Designing a minibinder for an NTF2-related export protein

How does a binder cover a surface where nonpolar side chains lie among charged ones? Burying hydrocarbon is generally favorable, but taking water away from a charge or a backbone polar group is costly unless a partner replaces it. The target here, an NTF2-related export protein from leotiomyceta, poses this problem at a site made of loops and short stretches of strand.

The target sequence is: MADFESIASTPPTHNPTINHGTDQPAEQFVEFYYKAFDSDRNSLAALYGHDSMLTFEASPSQGVGNIIQKLQELPFKQVQHQVATLDAQPSDERGGILVVVSGALLVEEERRPMSYAQTFQLKPRDGSYYVFNDVFRLVYPAA

The starting binder is a helical protein of 94 residues: SKKEEKLRIINEVIREAEKMIREGKNPGEVVFQMIMNLYALLRKVSGDEKKLIKLIKKVIEKLFDAYYEIDYSKEVFEEILDDLKDIRKEIKKQ

Folding the sequences together gives this model.
Amino acid sequence: MADFESIASTPPTHNPTINHGTDQPAEQFVEFYYKAFDSDRNSLAALYGHDSMLTFEASPSQGVGNIIQKLQELPFKQVQHQVATLDAQPSDERGGILVVVSGALLVEEERRPMSYAQTFQLKPRDGSYYVFNDVFRLVYPAA
Amino acid sequence: SKKEEKLRIINEVIREAEKMIREGKNPGEVVFQMIMNLYALLRKVSGDEKKLIKLIKKVIEKLFDAYYEIDYSKEVFEEILDDLKDIRKEIKKQ
Repeated sequence: MADFESIASTPPTHNPTINHGTDQPAEQFVEFYYKAFDSDRNSLAALYGHDSMLTFEASPSQGVGNIIQKLQELPFKQVQHQVATLDAQPSDERGGILVVVSGALLVEEERRPMSYAQTFQLKPRDGSYYVFNDVFRLVYPAA
Repeated sequence: SKKEEKLRIINEVIREAEKMIREGKNPGEVVFQMIMNLYALLRKVSGDEKKLIKLIKKVIEKLFDAYYEIDYSKEVFEEILDDLKDIRKEIKKQ
């Protein structure tokens, strides 16, 4: 799984005053992440590290092995993530990116989407990024 | 055995529904947990068990309805609980 690095390469910009370095990598990462998740989530292993943490609906997993096991144990085999909003900003002074996504999730044969929010903290690694923190929640509207 | 595993899962979902009826806490999360467990149950069910599949999918649909309508009333969960007990009865026939 080296494809994220090739996808996440920064195209040249002709405007040096454009916001530096968070929006385009974040958009490319999220697009790649959900395509991989929705088609072959085992391939996401390349995006996590030994120090990564995933919290899925209040259930934490630490380390790439445990994270992939958690994702593979989810009983949903057919899912589609649809991004509605994406916000990105520096998470630190060392090149990390905080990415906040809201959107809709289609599960199995159910045609009505469920709302979700997901936050990624990306850290630089080998000229690209890996997921250091990952928090996923369905949105439960207050009645 | 497969029967024992199916019973373990349905009994867990029944306990979740009973707790929801008694306590009423975090209903959206409970509904989603119940949906996840019922899909896990479906993976243990043979494609030949058409009646059981239909019963399980009916409850999944009712749980999705509860989520979309934001209707977590005791009456909704009592109906779901009755349906879950029908699923358990069908598994026990095996």

All structures here are predicted, and every verdict on binding is computed from their interfaces rather than measured.

The binder meets the target with E29, F32, M36, Y39 and R43 on helix 2, F64, D65, Y67 and Y68 on helix 3, and I70 in the following loop. Each candidate carries one mutation and is compared with the parent sequence, meaning the best design up to that point.

The first candidate, E29M on helix 2, comes out far behind in the prediction. The original glutamate forms a salt bridge with target R137 and rests against target Y140, although it also lies near the negative charge of target E57. With methionine, the binder cannot be placed on the target with confidence. Loss of the salt bridge is a plausible cause, but there are no reliable new contacts to inspect.

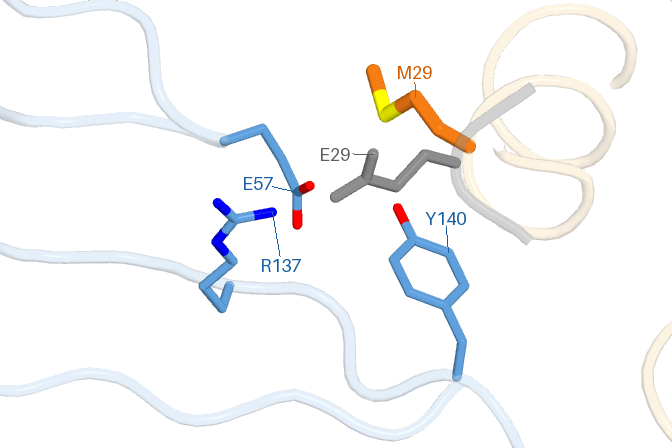
E29M is shown with target E57, R137 and Y140, with the old side chain in gray, the new one in orange and target residues in blue. Throughout, dashed lines are the polar contacts of just the one model drawn; a bond that most other predictions lack is treated as absent in the text.

Leucine at the same position, E29L, comes out behind the parent sequence. It keeps the contact with target Y140 but cannot pair with R137, and binder F32 loses touch with target E57. Both nonpolar replacements remove a possible repulsion and still do worse, which suggests that the salt bridge outweighs it. The contacts do not explain why methionine costs more than leucine.

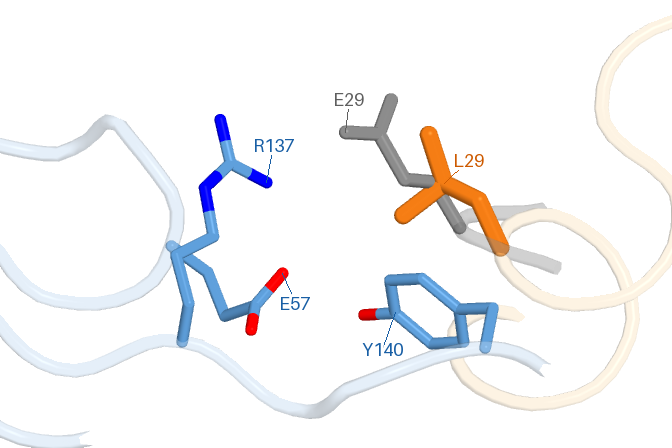
E29L is shown beside target E57, R137 and Y140.

On helix 3, Y68Q puts the candidate far behind in the prediction. The tyrosine lies along target E110, R112 and P113 and hydrogen bonds to the backbone of R112 and P113. The glutamine version yields no trustworthy model of the complex. Glutamine can form hydrogen bonds but has no broad, flat face, so the missing ring may be what matters.

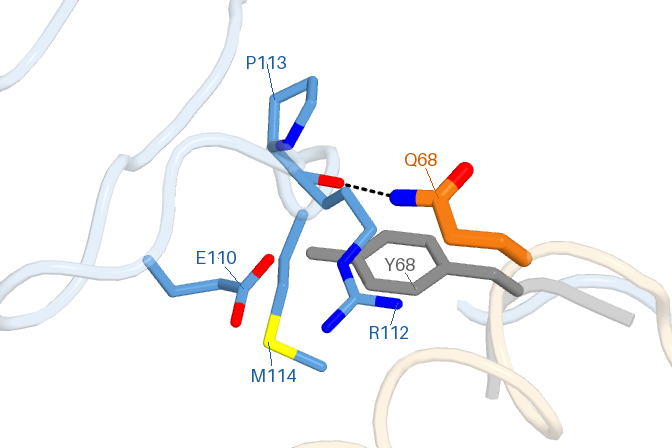
Y68Q is shown with target E110, R112, P113 and M114.

The loop mutation I70P comes out ahead. Isoleucine touches target P141 and A143, whereas proline touches only P141. Binder F32 also loses its contact with target Y140, and binder Y67 loses its hydrogen bonds to the backbone of target S115 and V139. These losses do not explain a gain. Proline restricts the backbone and may hold the loop in a useful shape, though this is only an inference. I70P becomes part of the parent sequence.

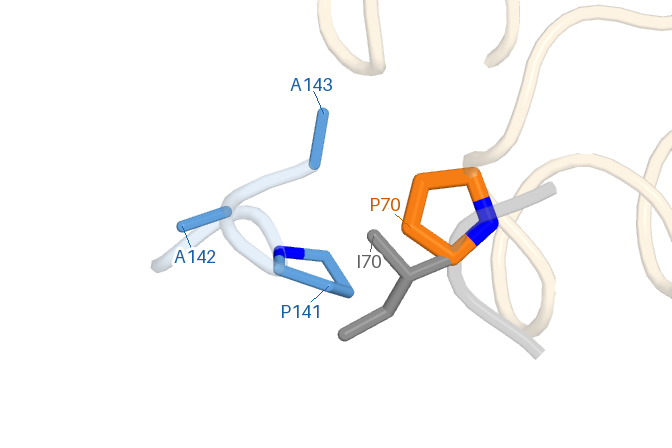
I70P is shown next to target P141, A142 and A143.

With K57R on helix 3, the prediction comes out about level. The lysine only grazes target E109, while the longer arginine forms a salt bridge with it. Binder Y39 gains a hydrogen bond to the same glutamate, and binder P70 reaches target A142. The new polar interactions may only repay the cost of taking those groups away from water. The parent sequence keeps K57.

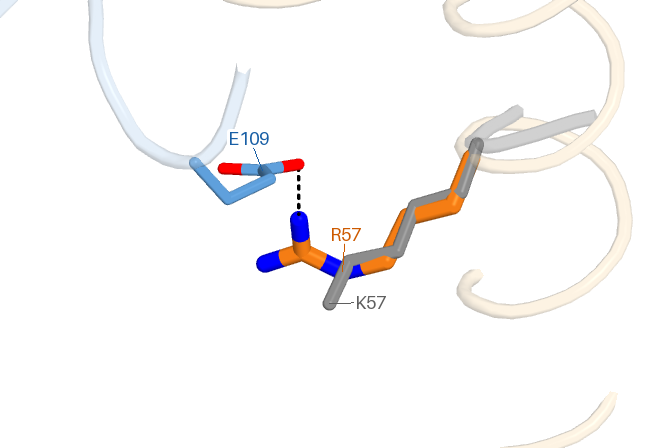
K57R is shown with target E109.

Removing a hydroxyl from helix 3 through Y67F leaves the candidate behind. Either ring sits against target M114 and Y140, so the contacts offer no direct explanation. Y67 hydrogen bonds to the target backbone in the starting design, which hints at a polar role, but those bonds are absent from the model of the current parent sequence. Tyrosine stays.

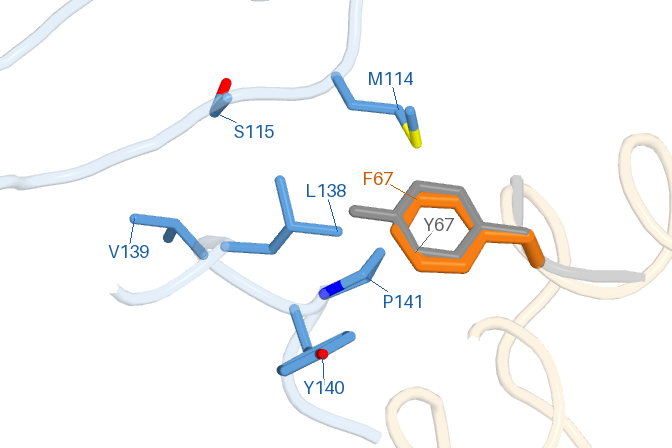
Y67F is shown among target M114, S115, L138, V139, Y140 and P141.

The next candidate, F64L on helix 3, comes out far behind in the prediction. Phenylalanine touches target E110 and M114, and the smaller leucine reaches only E110. Elsewhere, binder Y39 loses contact with target F76, while binder Y68 loses its hydrogen bond to the backbone of target R112 and its packing with P113. The ring seems to help seat both helices in this sequence, and it is retained.

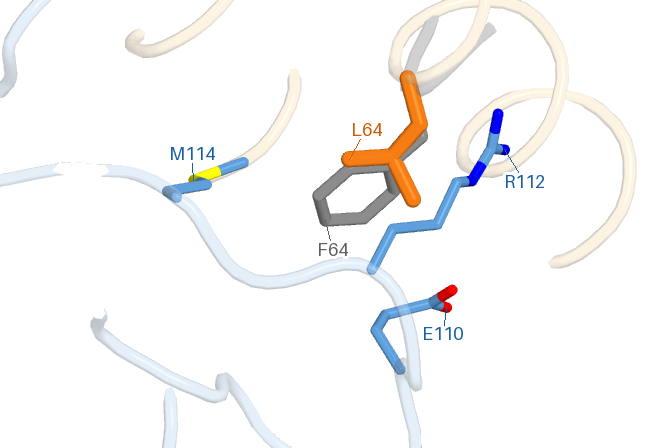
F64L is shown with target E110, R112 and M114.

Back on helix 2, R43N comes out ahead of the parent sequence. Arginine hydrogen bonds to the backbone of target P75 and forms a salt bridge with target E108, but it also brings a positive charge up against target K77. Asparagine keeps the backbone bond and the contact with K77, while shedding both the salt bridge and the like-charge pairing. Relief from repulsion plausibly outweighs the lost attraction. R43N is carried forward alongside I70P.

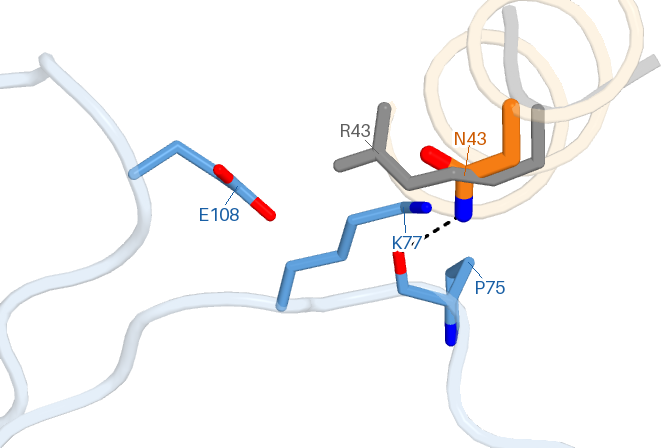
R43N is shown beside target P75, K77 and E108.

When M36E places an acid on helix 2, the candidate falls behind. Glutamate touches target P75 and F76 just as methionine does. Binder Y67 even regains a hydrogen bond to the backbone of target V139, and binder Y68 gains contact with target E110. The likely trouble is that proline and phenylalanine side chains offer a carboxylate little in exchange for the water it loses. M36 remains.

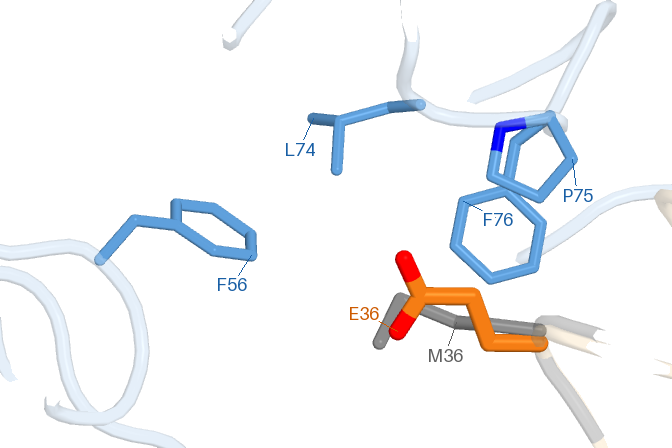
M36E is shown with target F56, L74, P75 and F76.

G28F, also on helix 2, comes out behind in the prediction. Glycine scarcely reaches target Y140, whereas phenylalanine lies against it, so the added contact does not account for the result. A large ring may crowd this spot, where neighboring binder E29 already meets the same tyrosine. The mutation is not kept.

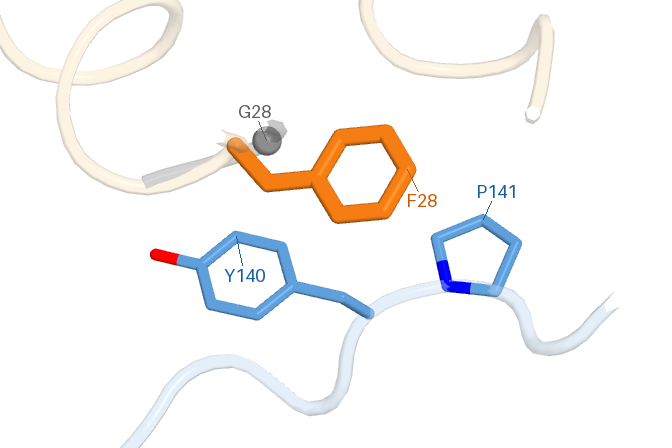
G28F is shown near target Y140 and P141.

Changing the recently introduced asparagine with N43E sends the candidate far behind. Glutamate touches target P75 but loses the hydrogen bond to its backbone and the contact with target K77. Binder F64 also parts from target V107. Arginine and asparagine side chains can both donate a hydrogen bond to a backbone carbonyl, and a charged glutamate cannot, so a need for a donor fits all three residues. The parent sequence keeps N43.

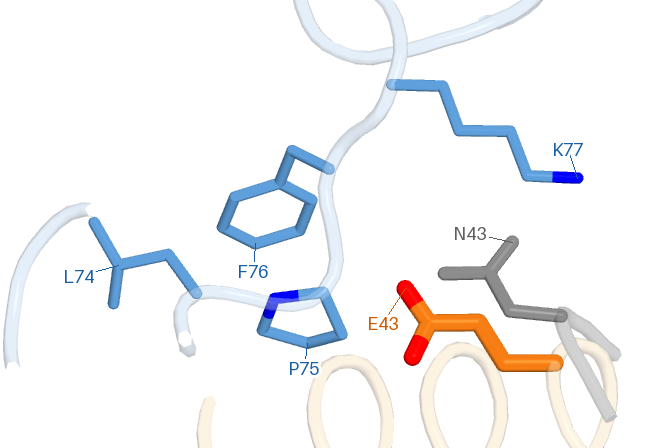
N43E is shown with target L74, P75, F76 and K77.

F64L is tried again, now with N43 present, and comes out about even with the parent sequence. Phenylalanine here touches target V107, E110 and M114, while leucine keeps only E110. Binder E61 comes near the like charge of target E110, and binder Y68 loses its hydrogen bond to the backbone of target P113. These changes do not explain why the earlier large penalty disappears, but the comparison warns that a mutation's predicted effect can depend on the rest of the sequence. F64 stays.

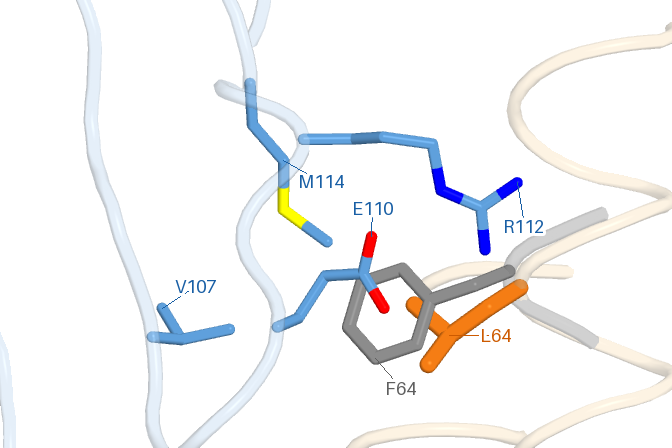
F64L is shown among target V107, E110, R112 and M114.

The candidate carrying Y68F on helix 3 comes out ahead in the prediction. Tyrosine touches target R112 and P113 and hydrogen bonds to their backbone. Phenylalanine gives up those bonds but lies against a wider stretch, comprising target E110, R112, P113 and M114. Binder Y67 gains contact with target P141 and binder P70 with target A143, although binder F64 loses target V107. Taken with Y68Q, this suggests that the ring is the valuable part and settles better without its hydroxyl. Y68F joins the parent sequence.

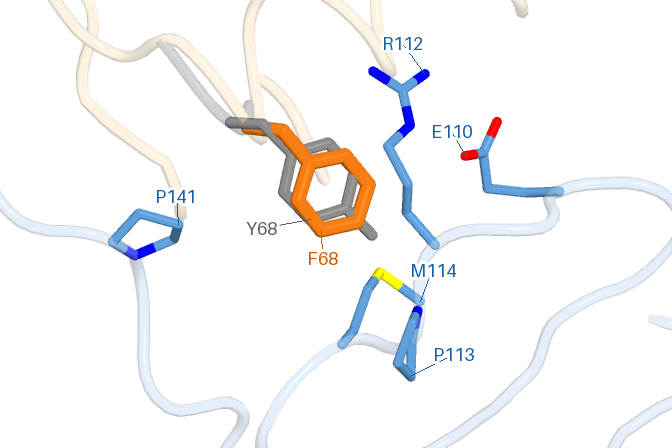
Y68F is shown with target E110, R112, P113, M114 and P141.

K62L, on the same helix, leaves the prediction essentially unchanged. Neither lysine nor leucine makes a lasting contact with the target, which probably explains why trading a charge for a nonpolar group matters so little. The mutation is not carried forward.

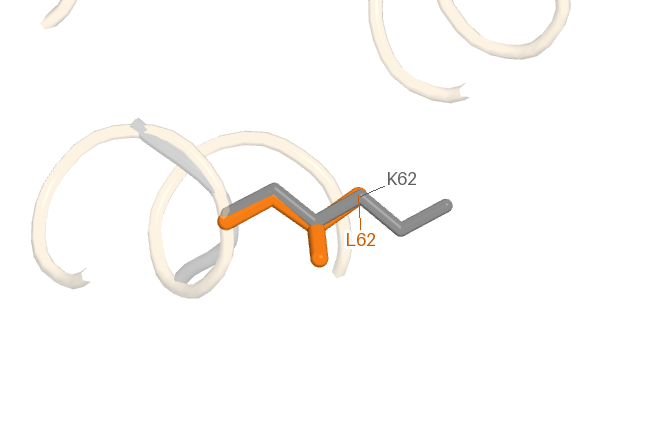
K62L is shown on the binder, with no target residue close enough to be drawn.

Repeating M36E, this time alongside F68, gives a candidate that comes out behind. Both side chains again meet target P75 and F76, but binder Y67 loses target P141 and binder P70 loses target A143. The same outcome in two backgrounds strengthens the inference that this nonpolar patch is a poor place for a carboxylate. Methionine is retained.

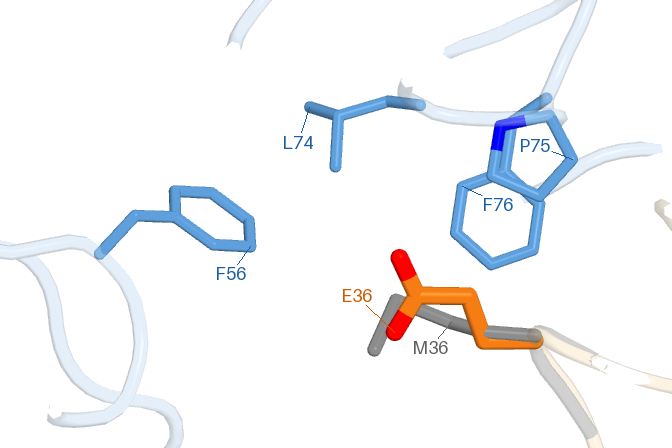
M36E is shown beside target F56, L74, P75 and F76.

On helix 1, E5Q comes out roughly level. Neither the acid nor the amide engages the target consistently, so this charge appears to matter little to the modelled interface. The parent sequence keeps E5.

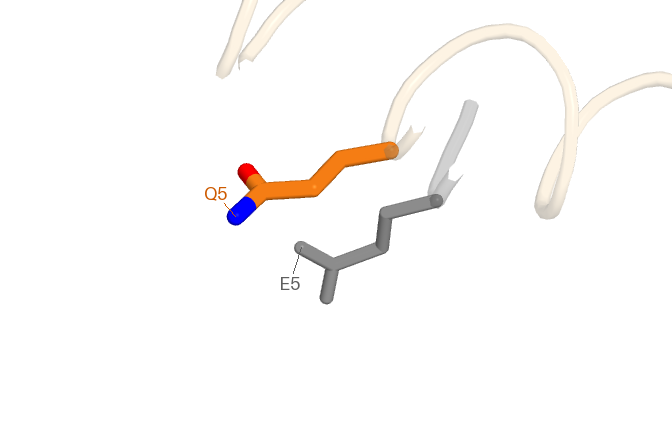
E5Q is shown without target residues, as none lies near enough to be drawn.

Adding a hydroxyl on helix 2 through F32Y puts the candidate behind in the prediction. Both rings nestle among target F76, M114 and L138, and binder K57 gains a salt bridge with target E109. No lost contact accounts for the result, but those three neighbors of the ring are nonpolar, and the hydroxyl may be partly buried without a good partner. F32 is kept.

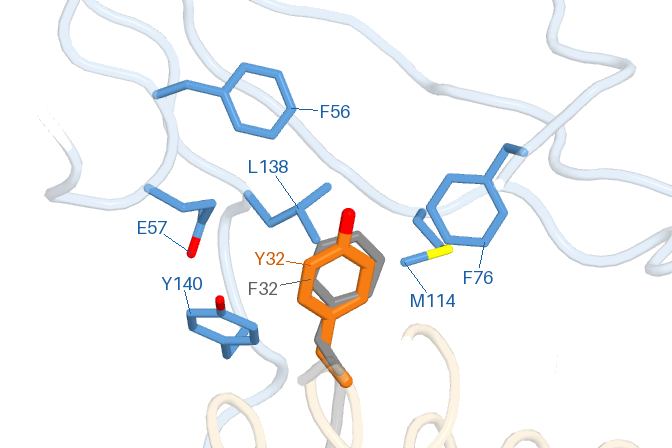
F32Y is shown among target F56, E57, F76, M114, L138 and Y140.

The best design overall therefore carries R43N, Y68F and I70P. It comes out far ahead of the starting design in the prediction, and its interface is modelled with confidence.

Its sequence is: SKKEEKLRIINEVIREAEKMIREGKNPGEVVFQMIMNLYALLNKVSGDEKKLIKLIKKVIEKLFDAYFEPDYSKEVFEEILDDLKDIRKEIKKQ

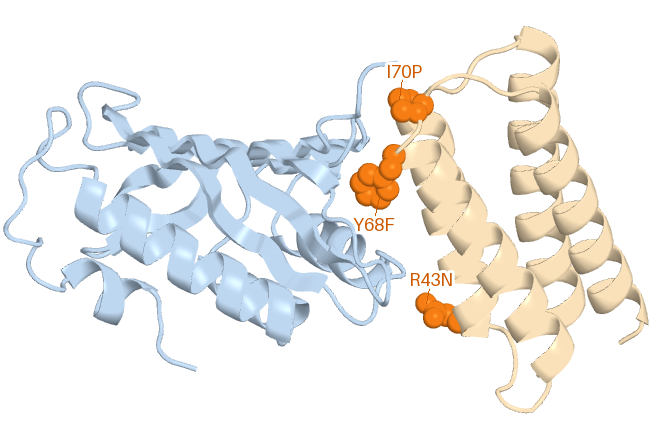
The whole final complex is shown with the target in pale blue, the binder in pale orange and the side chains that differ from the start as orange spheres.

Against this target, the predictions favor a helix 2 with a nonpolar center and polar groups on either side. Binder F32 covers target F76, M114 and L138, while binder M36 and the untested Y39 cover target P75 and F76. On one side, a glutamate at binder position 29 pairs with target R137. On the other, a neutral hydrogen bond donor at position 43 meets the backbone of target P75.

On helix 3, the predictions favor aromatic rings around target M114, with tyrosine at binder position 67 and phenylalanine at 68. Phenylalanine is also the safer choice at 64, where tolerance of leucine depends on the background. Binder D65, never varied, pairs with target R112, and proline suits loop position 70 beside target P141.

The changes predicted to do harm are a nonpolar replacement for binder E29, a bulky ring at 28, a hydroxyl on the ring at 32, an acid at 36 or 43, and loss of the hydroxyl at 67 or the ring at 68. An extra salt bridge from position 57 brings no clear gain, nor do the mutations at 5 and 62. The predictions reward side chains matched to their immediate surroundings more consistently than they reward added contacts.